Swapping side chains on a nanobody against a Vibrio DUF2190 protein

The target, a DUF2190 family protein from Vibrio: MRKLYDGKSLTLKAPAGGVTKGKLIKFGDMVLLPAETAKQGEEFTGLFSGIYGDLAIDSGSTPQYAGEKAFLKDGTHELTTSATGNTHCGYFVTTDSEKALILQGLG

The starting nanobody, numbered straight along its chain: QVQLVESGGGLVQAGGSLKVSCAASGRIGEDYVMAWFRQAPGKEREFVSGIILSFFTFYADSVKGRFTISRDNTKNTVSLQMDSLKPEDTAVYYCAAVSILGFGGRDPENYDYWGQGTQVTVSS

Modelled complex:
């Protein structure tokens, strides 16, 4: 992940399977971006807002980065443009050289 | 108190160019999305362009390639350079703002702060 704009975070205990820095997770009804890698039961910082680049995109999705809605694909760490069965987590945006997510992980 | 003030509107011939600007004051700063909307007589207010920070830009399909949004954070202003103007671009142009973390896309109801507008008239 690459931070383009500072956001807010929560301190949480990592779920089963742990968390990996820069790999989006679903945590309850939230979408979080772990700021560090942690094993199950260890504390980690979960970002829920900000603007981040270099995030994983589902291979079946072709985001236009035109301010359209972004979703976390259920059961993965990957972003998709498809709403059905997935969790809204922000908006795809770009300049000429920077592709990013506006992360809105609390709703 | 938050205020948005548009300037630079006027009358221009089709094919011409015009630049409108929006000065922001109060707590509107770099952490706000700035956008331009327009409203022609008898029509609903429609999205034209937006900018996040100084470099994440987006445009309505009808203005892509003709309009360029830019932002100067030192002057706390956003500008819209309008080239290849058509009579269909005639409208009151409004500056709007919403926090980055509250961004909700292109619908006018998702913007919290509005200017009073500047008239752009494109003649044949």
């Amino acid at each position: 992940m690459r931070k383009l704009y500072d956001g807010k975070s929560l301190t949480l205990k990592a779920p089963a399977g742990g968390v990996t820095k820069g790999k989006l997770i679903k945590f309850g009804d939230m979408v979080l971006l772990p700021a560090e890698t942690a094993k199950q039961g260890e504390e980690f910082t979960g970002l829920f807002s900000g603007i981040y680049g270099d995030l994983a995109i589902d291979s079946g999705s072709t985001p236009q980065y035109a301010g359209e809605k972004a979703f976390l694909k259920d059961g993965t760490h990957e972003l998709t443009t498809s709403a059905t069965g997935n969790t809204h987590c922000g908006y795809f945006v770009t300049t000429d050289s920077e592709k990013a997510l506006i992360l809105q992980g609390l709703g | 108190q938050v205020q948005l003030v548009e300037s630079g509107g006027g009358l221009v011939q089709a094919g011409g160019s015009l630049k409108v600007s929006c000065a922001a004051s109060g707590r509107i700063g770099e952490d706000y999305v700035m956008a331009w909307f327009r409203q022609a007589p008898g029509k609903e207010r429609e999205f034209v362009s937006g900018i996040i920070l100084s470099f994440f830009t987006f445009y309505a399909d009808s203005v892509k390639g003709r309009f360029t949004i830019s932002r100067d954070n030192t002057k706390n202003t956003v500008s819209l350079q309008m080239d290849s103007l058509k009579p269909e671009d005639t409208a009151v142009y409004y500056c709007a703002a919403v926090s980055i973390l509250g961004f909700g896309g292109r619908d006018p109801e998702n913007y919290d702060y509005w200017g009073q507008g500047t008239q752009v008239t494109v003649s044949s």

Every structure and binding outcome here came from computation, and nothing was measured.

Given F55L+L101E, the binder was predicted to bind far better. In CDR3, L101 had rested against the target's S49, whereas glutamate formed a salt bridge with the target's K8. In CDR2, leucine took over phenylalanine's contact with target T95. The charge pair was a plausible source of the gain, though neither swap was tried alone. This mutant became the best design so far.

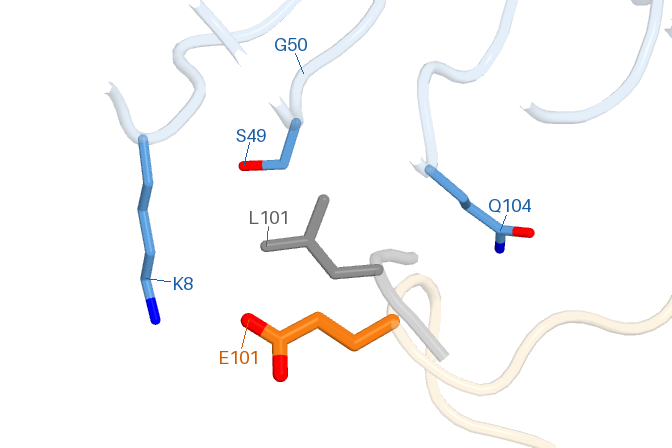
L101E near target K8, S49 and Q104, with the old side chain gray, the new one orange and target residues blue. Each close-up shows one of several predicted models, with close polar atoms joined by dashes; the description keeps to bonds found in a majority of the models.

F56L+Y59I, placed in that design, shifted predicted binding sharply downward and was dropped. The binder's F56 had spread across target L4, I51, V93, T94, T95 and A100, and leucine reached only I51, T94 and T95. Position 59 had no lasting contact either way, so losing the broad ring was the likelier cause.

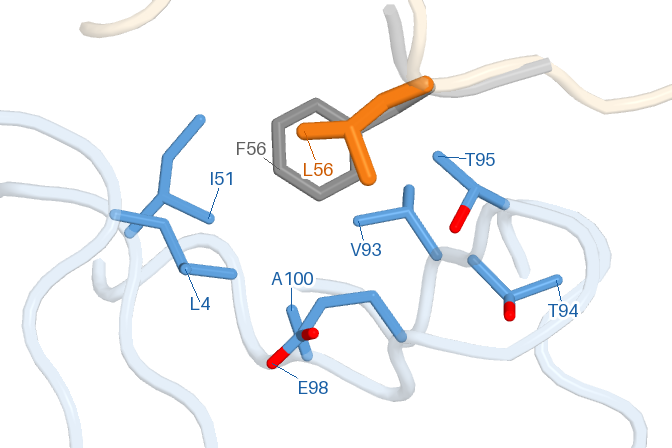
F56L with target L4, I51, V93, T94, T95 and A100.

Next came T57H+E101N+F103I. Predicted affinity fell steeply, and no reliable bound arrangement emerged. The binder's T57 had made a backbone hydrogen bond with target T94, E101 had paired with K8, and F103 had lain against Y91 and I102. With all three changed, the blame could not be assigned.

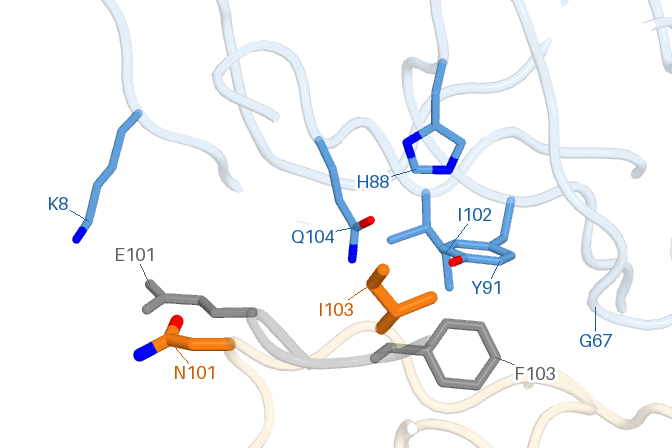
F103I and E101N overlaid on the earlier pose, near target K8, Y91 and I102.

Modelled binding of L55R+F58S+P108A surpassed that of the best design so far. Arginine formed a salt bridge with the target's E98, despite sitting near the like charge of target R2. Serine kept phenylalanine's contact with target A66, and position 108 stayed off the interface. The binder's L53 and F103 also picked up target I51 and G67, while its R106 traded a hydrogen bond to A66 for contact with Y65. No single swap could claim the credit, and all three were carried forward.

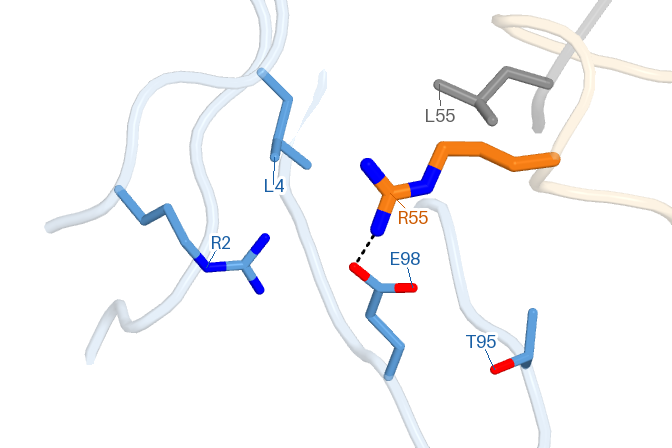
L55R with target R2, L4, T95 and E98.

For this binder, F56E+G102D badly hindered predicted binding, leaving its placement uncertain. Glutamate put a negative charge where the ring had covered the target's L4 and V93, close to its acidic E98. Aspartate replaced a flexible CDR3 glycine that had only grazed target Q104. Either could have done the damage.

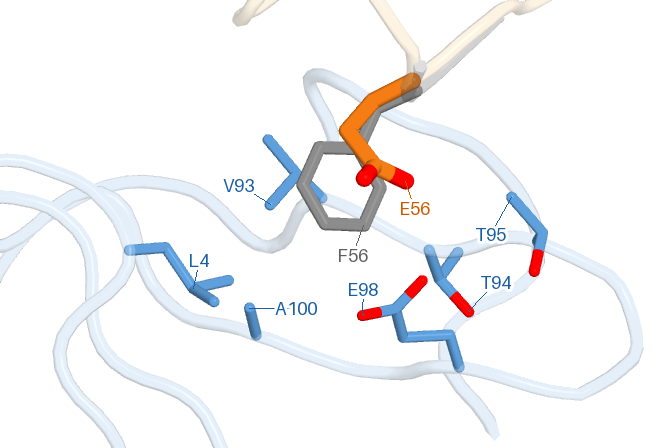
F56E overlaid on the earlier pose, among target L4, V93, T95 and E98.

As I read the prediction, D112A was a non-event for binding. Neither aspartate nor alanine at this CDR3 position made steady contact with the target, which probably left the charge little to contribute. The swap was not kept.

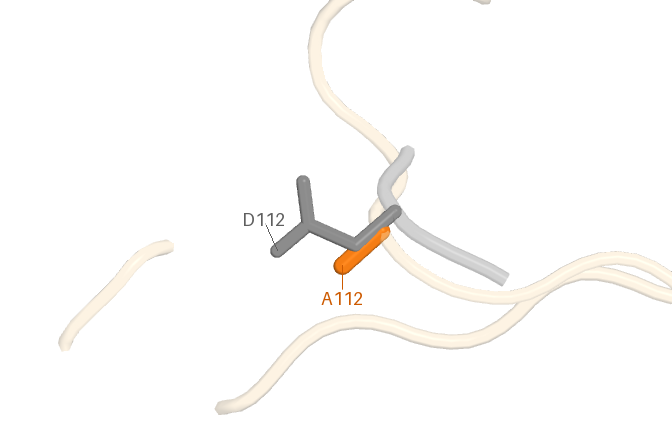
D112A, with no target residue near enough to draw.

With S54T, the binder was expected to bind better. Neither residue held a contact with the target, but the binder's D31 gained a hydrogen bond to target Y5, and its I52 reached target I102. Threonine's branched side chain may have steadied CDR2, although the contacts did not establish that. This became the best design so far.

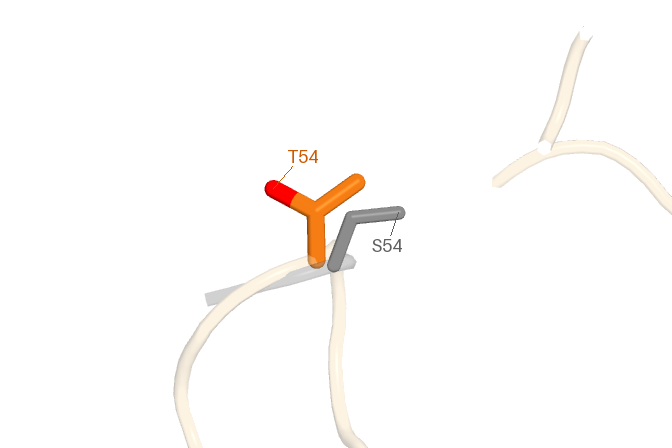
S54T, with no target residue within drawing range.

Adding I52Y+R106W moved predicted binding far in the wrong direction, with no dependable model of the complex. The binder's I52 had fitted against target V93 and I102, and R106 against Y65. Both replacements brought large rings, so crowding at either site was plausible.

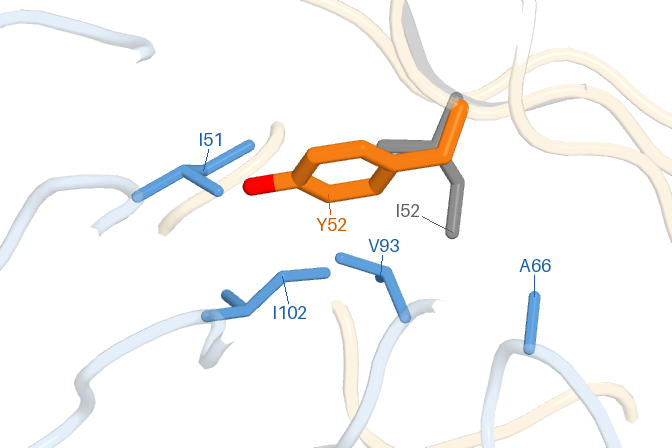
I52Y overlaid on the earlier pose, near target V93 and I102.

Then came D31N+I52L+E101G. Computed affinity was greatly lowered, and the binder found no convincing position. The swaps neutralized the aspartate that had bonded to target Y5, reshaped the side chain against V93 and I102, and removed the partner of K8. Their separate costs remained unknown.

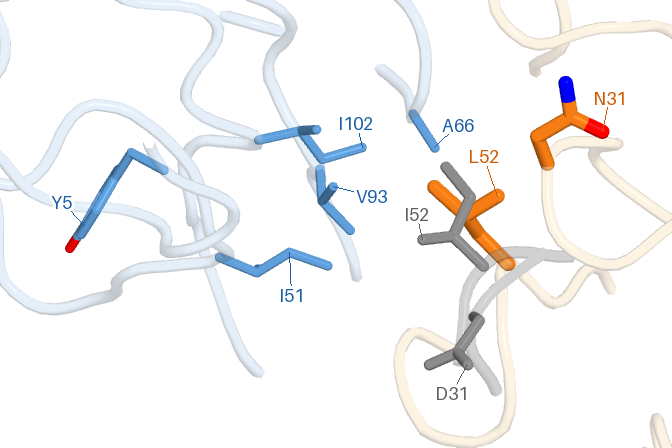
I52L and D31N with target Y5, V93 and I102.

Predicted binding of F103L trailed far behind the best design so far, and its docking was unresolved. The binder's F103 had lain against target G67, Y91 and I102 while its backbone bonded to Q104. Leucine is also hydrophobic and can offer the same backbone bond, so this site seemed to need the size or flat face of the ring.

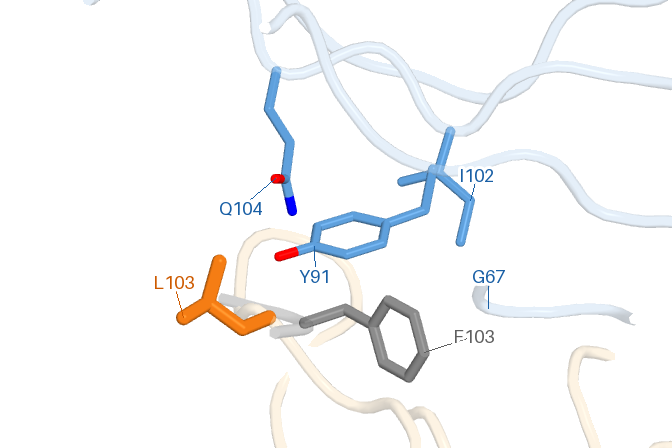
F103L overlaid on the earlier pose, with target G67, Y91, I102 and Q104.

R55N was roughly binding-neutral in the model and was not adopted. Asparagine made no lasting contact, giving up both the salt bridge with target E98 and the repulsion from target R2. Those effects may have cancelled. Either way, the bridge looked dispensable, which argued against crediting it alone for the earlier gain.

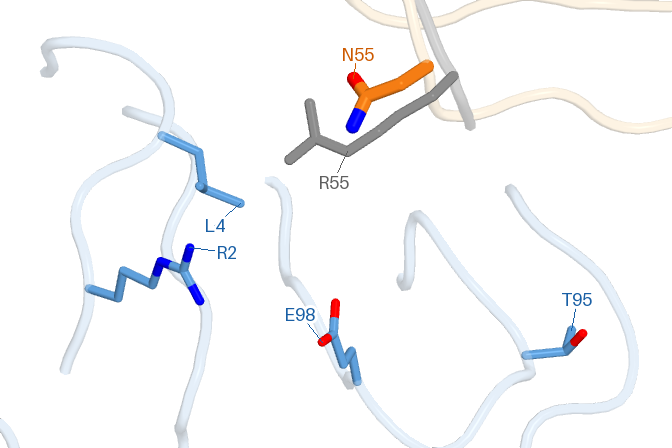
R55N with target R2, L4, T95 and E98.

I read D31F as a heavy loss for predicted binding, with no trustworthy complex to inspect. In CDR1, aspartate had touched the target's Y5 and hydrogen-bonded to it. Phenylalanine could not make that side-chain bond and may also have been too bulky. Having an aromatic neighbor did not make this a good place for a ring.

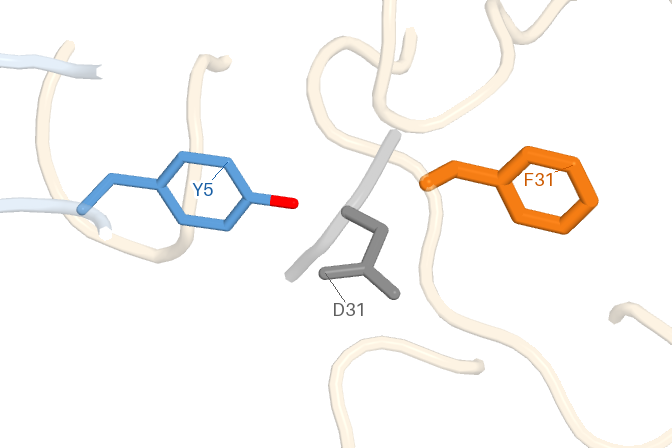
D31F overlaid on the earlier pose, beside target Y5.

Given L53Y+F103R, the binder was predicted to bind far worse and had no settled orientation. Tyrosine enlarged a residue that had nestled against target Y5 and I51, while arginine brought charge to the patch around target Y91 and I102. Losing F103 might have been enough, so the tyrosine could not be judged.

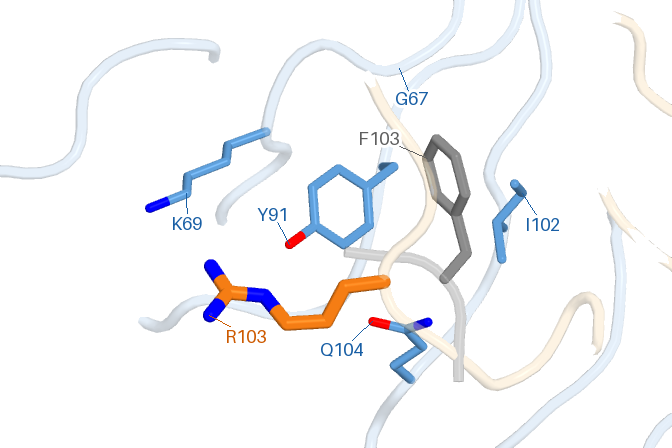
F103R overlaid on the earlier pose, near target G67, K69, Y91 and I102.

L53V+F103A, placed in the best design so far, also cut modelled binding sharply and gave no credible arrangement. Both swaps stayed hydrophobic but shrank, presumably leaving gaps against the target's Y5 and I51 and its Y91 and I102. Again, the change at binder position 103 obscured the effect at 53.

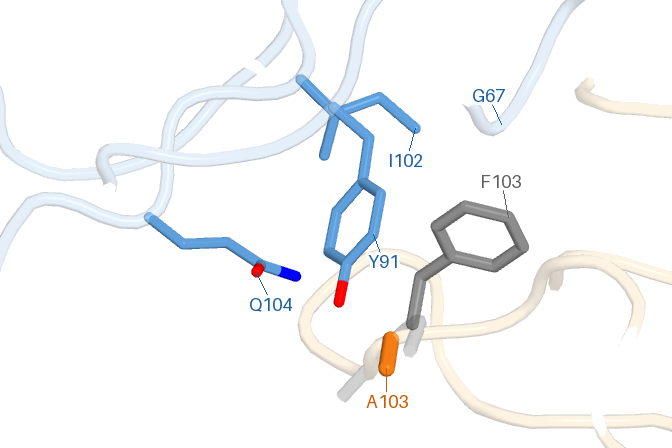
F103A overlaid on the earlier pose, with target G67, Y91 and I102.

Consider I100K. Predicted affinity dropped a long way, and the model could not place the binder with confidence. In CDR3, isoleucine had pressed against the target's Y5 and I51. Lysine probably put a charge where it would have to shed water, a costly step against a largely nonpolar surface.

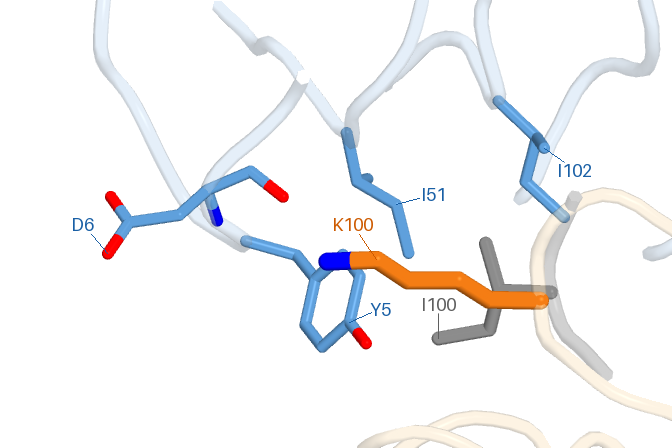
I100K overlaid on the earlier pose, near target Y5, D6 and I51.

Computed binding of I100R+E101P fell far short of the best design so far, again without a clear binding mode. Arginine brought charge to the same patch of the target. Proline removed the salt bridge to target K8 and restricted a stretch of backbone that had bonded to Q104.

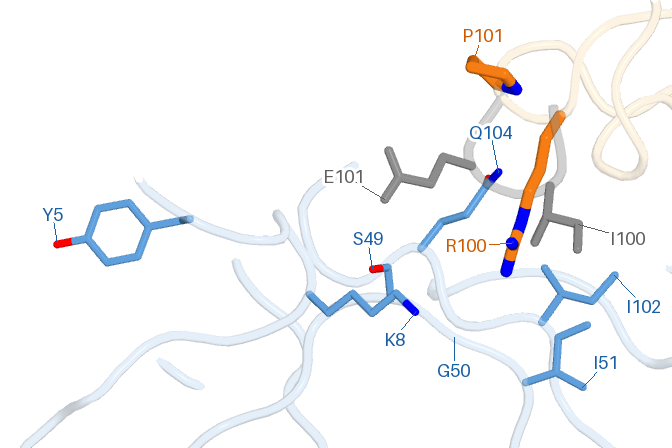
I100R and E101P with target Y5, K8, I51 and Q104.

For this binder, L53S hindered predicted binding severely. Leucine had lain against the target's Y5 and I51, and the small, polar serine held on to neither. The binder's F56 picked up I51, but that apparently did not replace the lost hydrophobic contact.

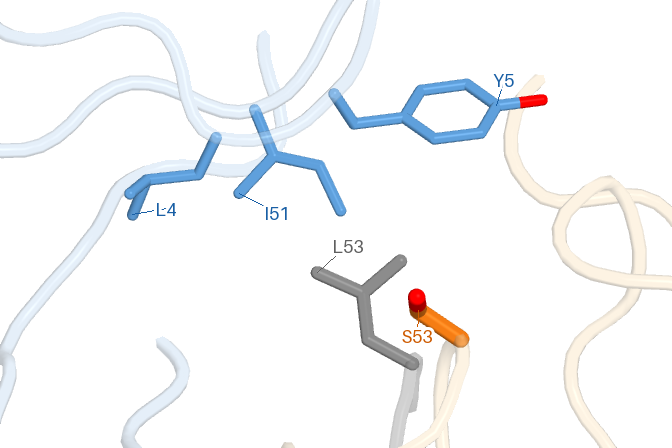
L53S with target L4, Y5 and I51.

To my eye, I100R alone was a large predicted loss, leaving the complex ill-defined. The binder's E101 was intact this time, so the proline had not been needed for the earlier collapse. Like lysine, arginine seemed too long and too charged for the spot against target Y5 and I51.

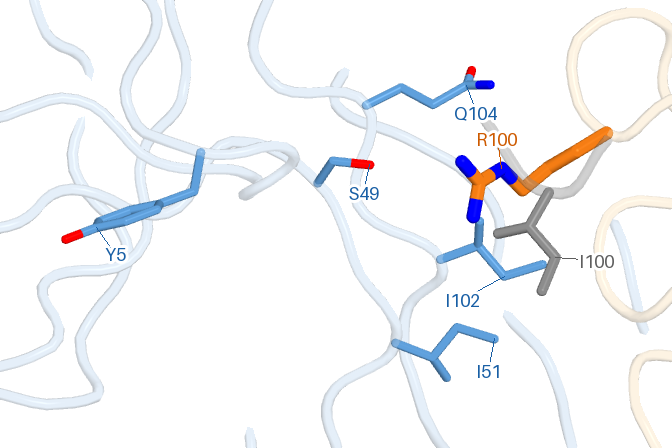
I100R with target Y5, I51, I102 and Q104.

With I52V, the binder was expected to bind better. Valine, one carbon smaller, kept isoleucine's contacts with target V93 and I102, and the binder's R55 gained a contact with target T95. The trim may have let CDR2 settle more comfortably, though the contacts changed too little to say. The swap was kept.

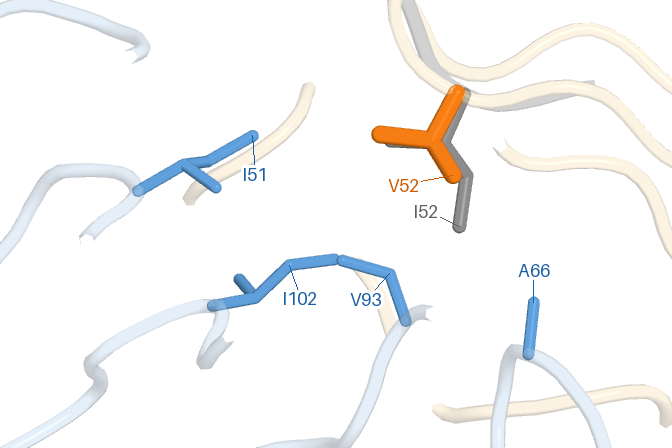
I52V with target I51, A66, V93 and I102.

That mutant was the best overall, with a confidently modelled interface and far better predicted binding than the start. It differed from the start by I52V+S54T+F55R+F58S+L101E+P108A.

Its sequence: QVQLVESGGGLVQAGGSLKVSCAASGRIGEDYVMAWFRQAPGKEREFVSGIVLTRFTSYADSVKGRFTISRDNTKNTVSLQMDSLKPEDTAVYYCAAVSIEGFGGRDAENYDYWGQGTQVTVSS

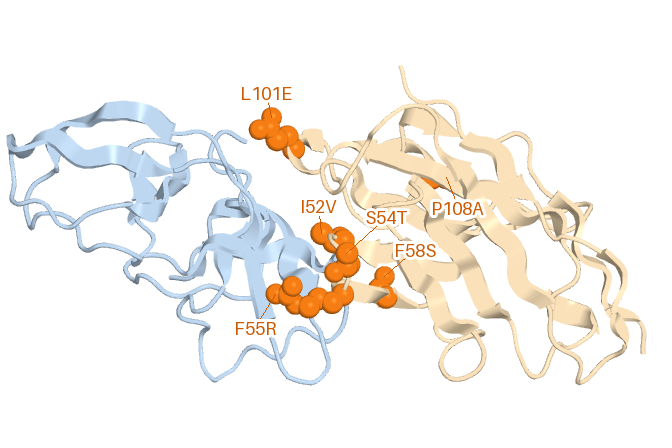
The final complex, with the target pale blue, the binder pale orange and side chains that differ from the start as orange spheres.

The predictions favored a binder that laid well-fitted hydrophobic side chains across the target's strands. That meant phenylalanine at 103 against target Y91 and I102, isoleucine at 100 against Y5 and I51, leucine at 53 by I51, and a compact valine at 52 against V93 and I102. Phenylalanine at 56, covering target L4, V93 and their neighbors, also looked important, though it was never swapped alone.

Around that core, the models favored aspartate at binder position 31 for target Y5, threonine at 54 just off the interface, and probably glutamate at 101 for target K8, with the CDR3 backbone bonding to target Q104 and Y91. Positions 55 and 112 tolerated losing their charge. The things to avoid, by these predictions, were a positive charge at 100, a small polar residue at 53, a bulky ring at 31, and giving up the ring at 103, even for leucine.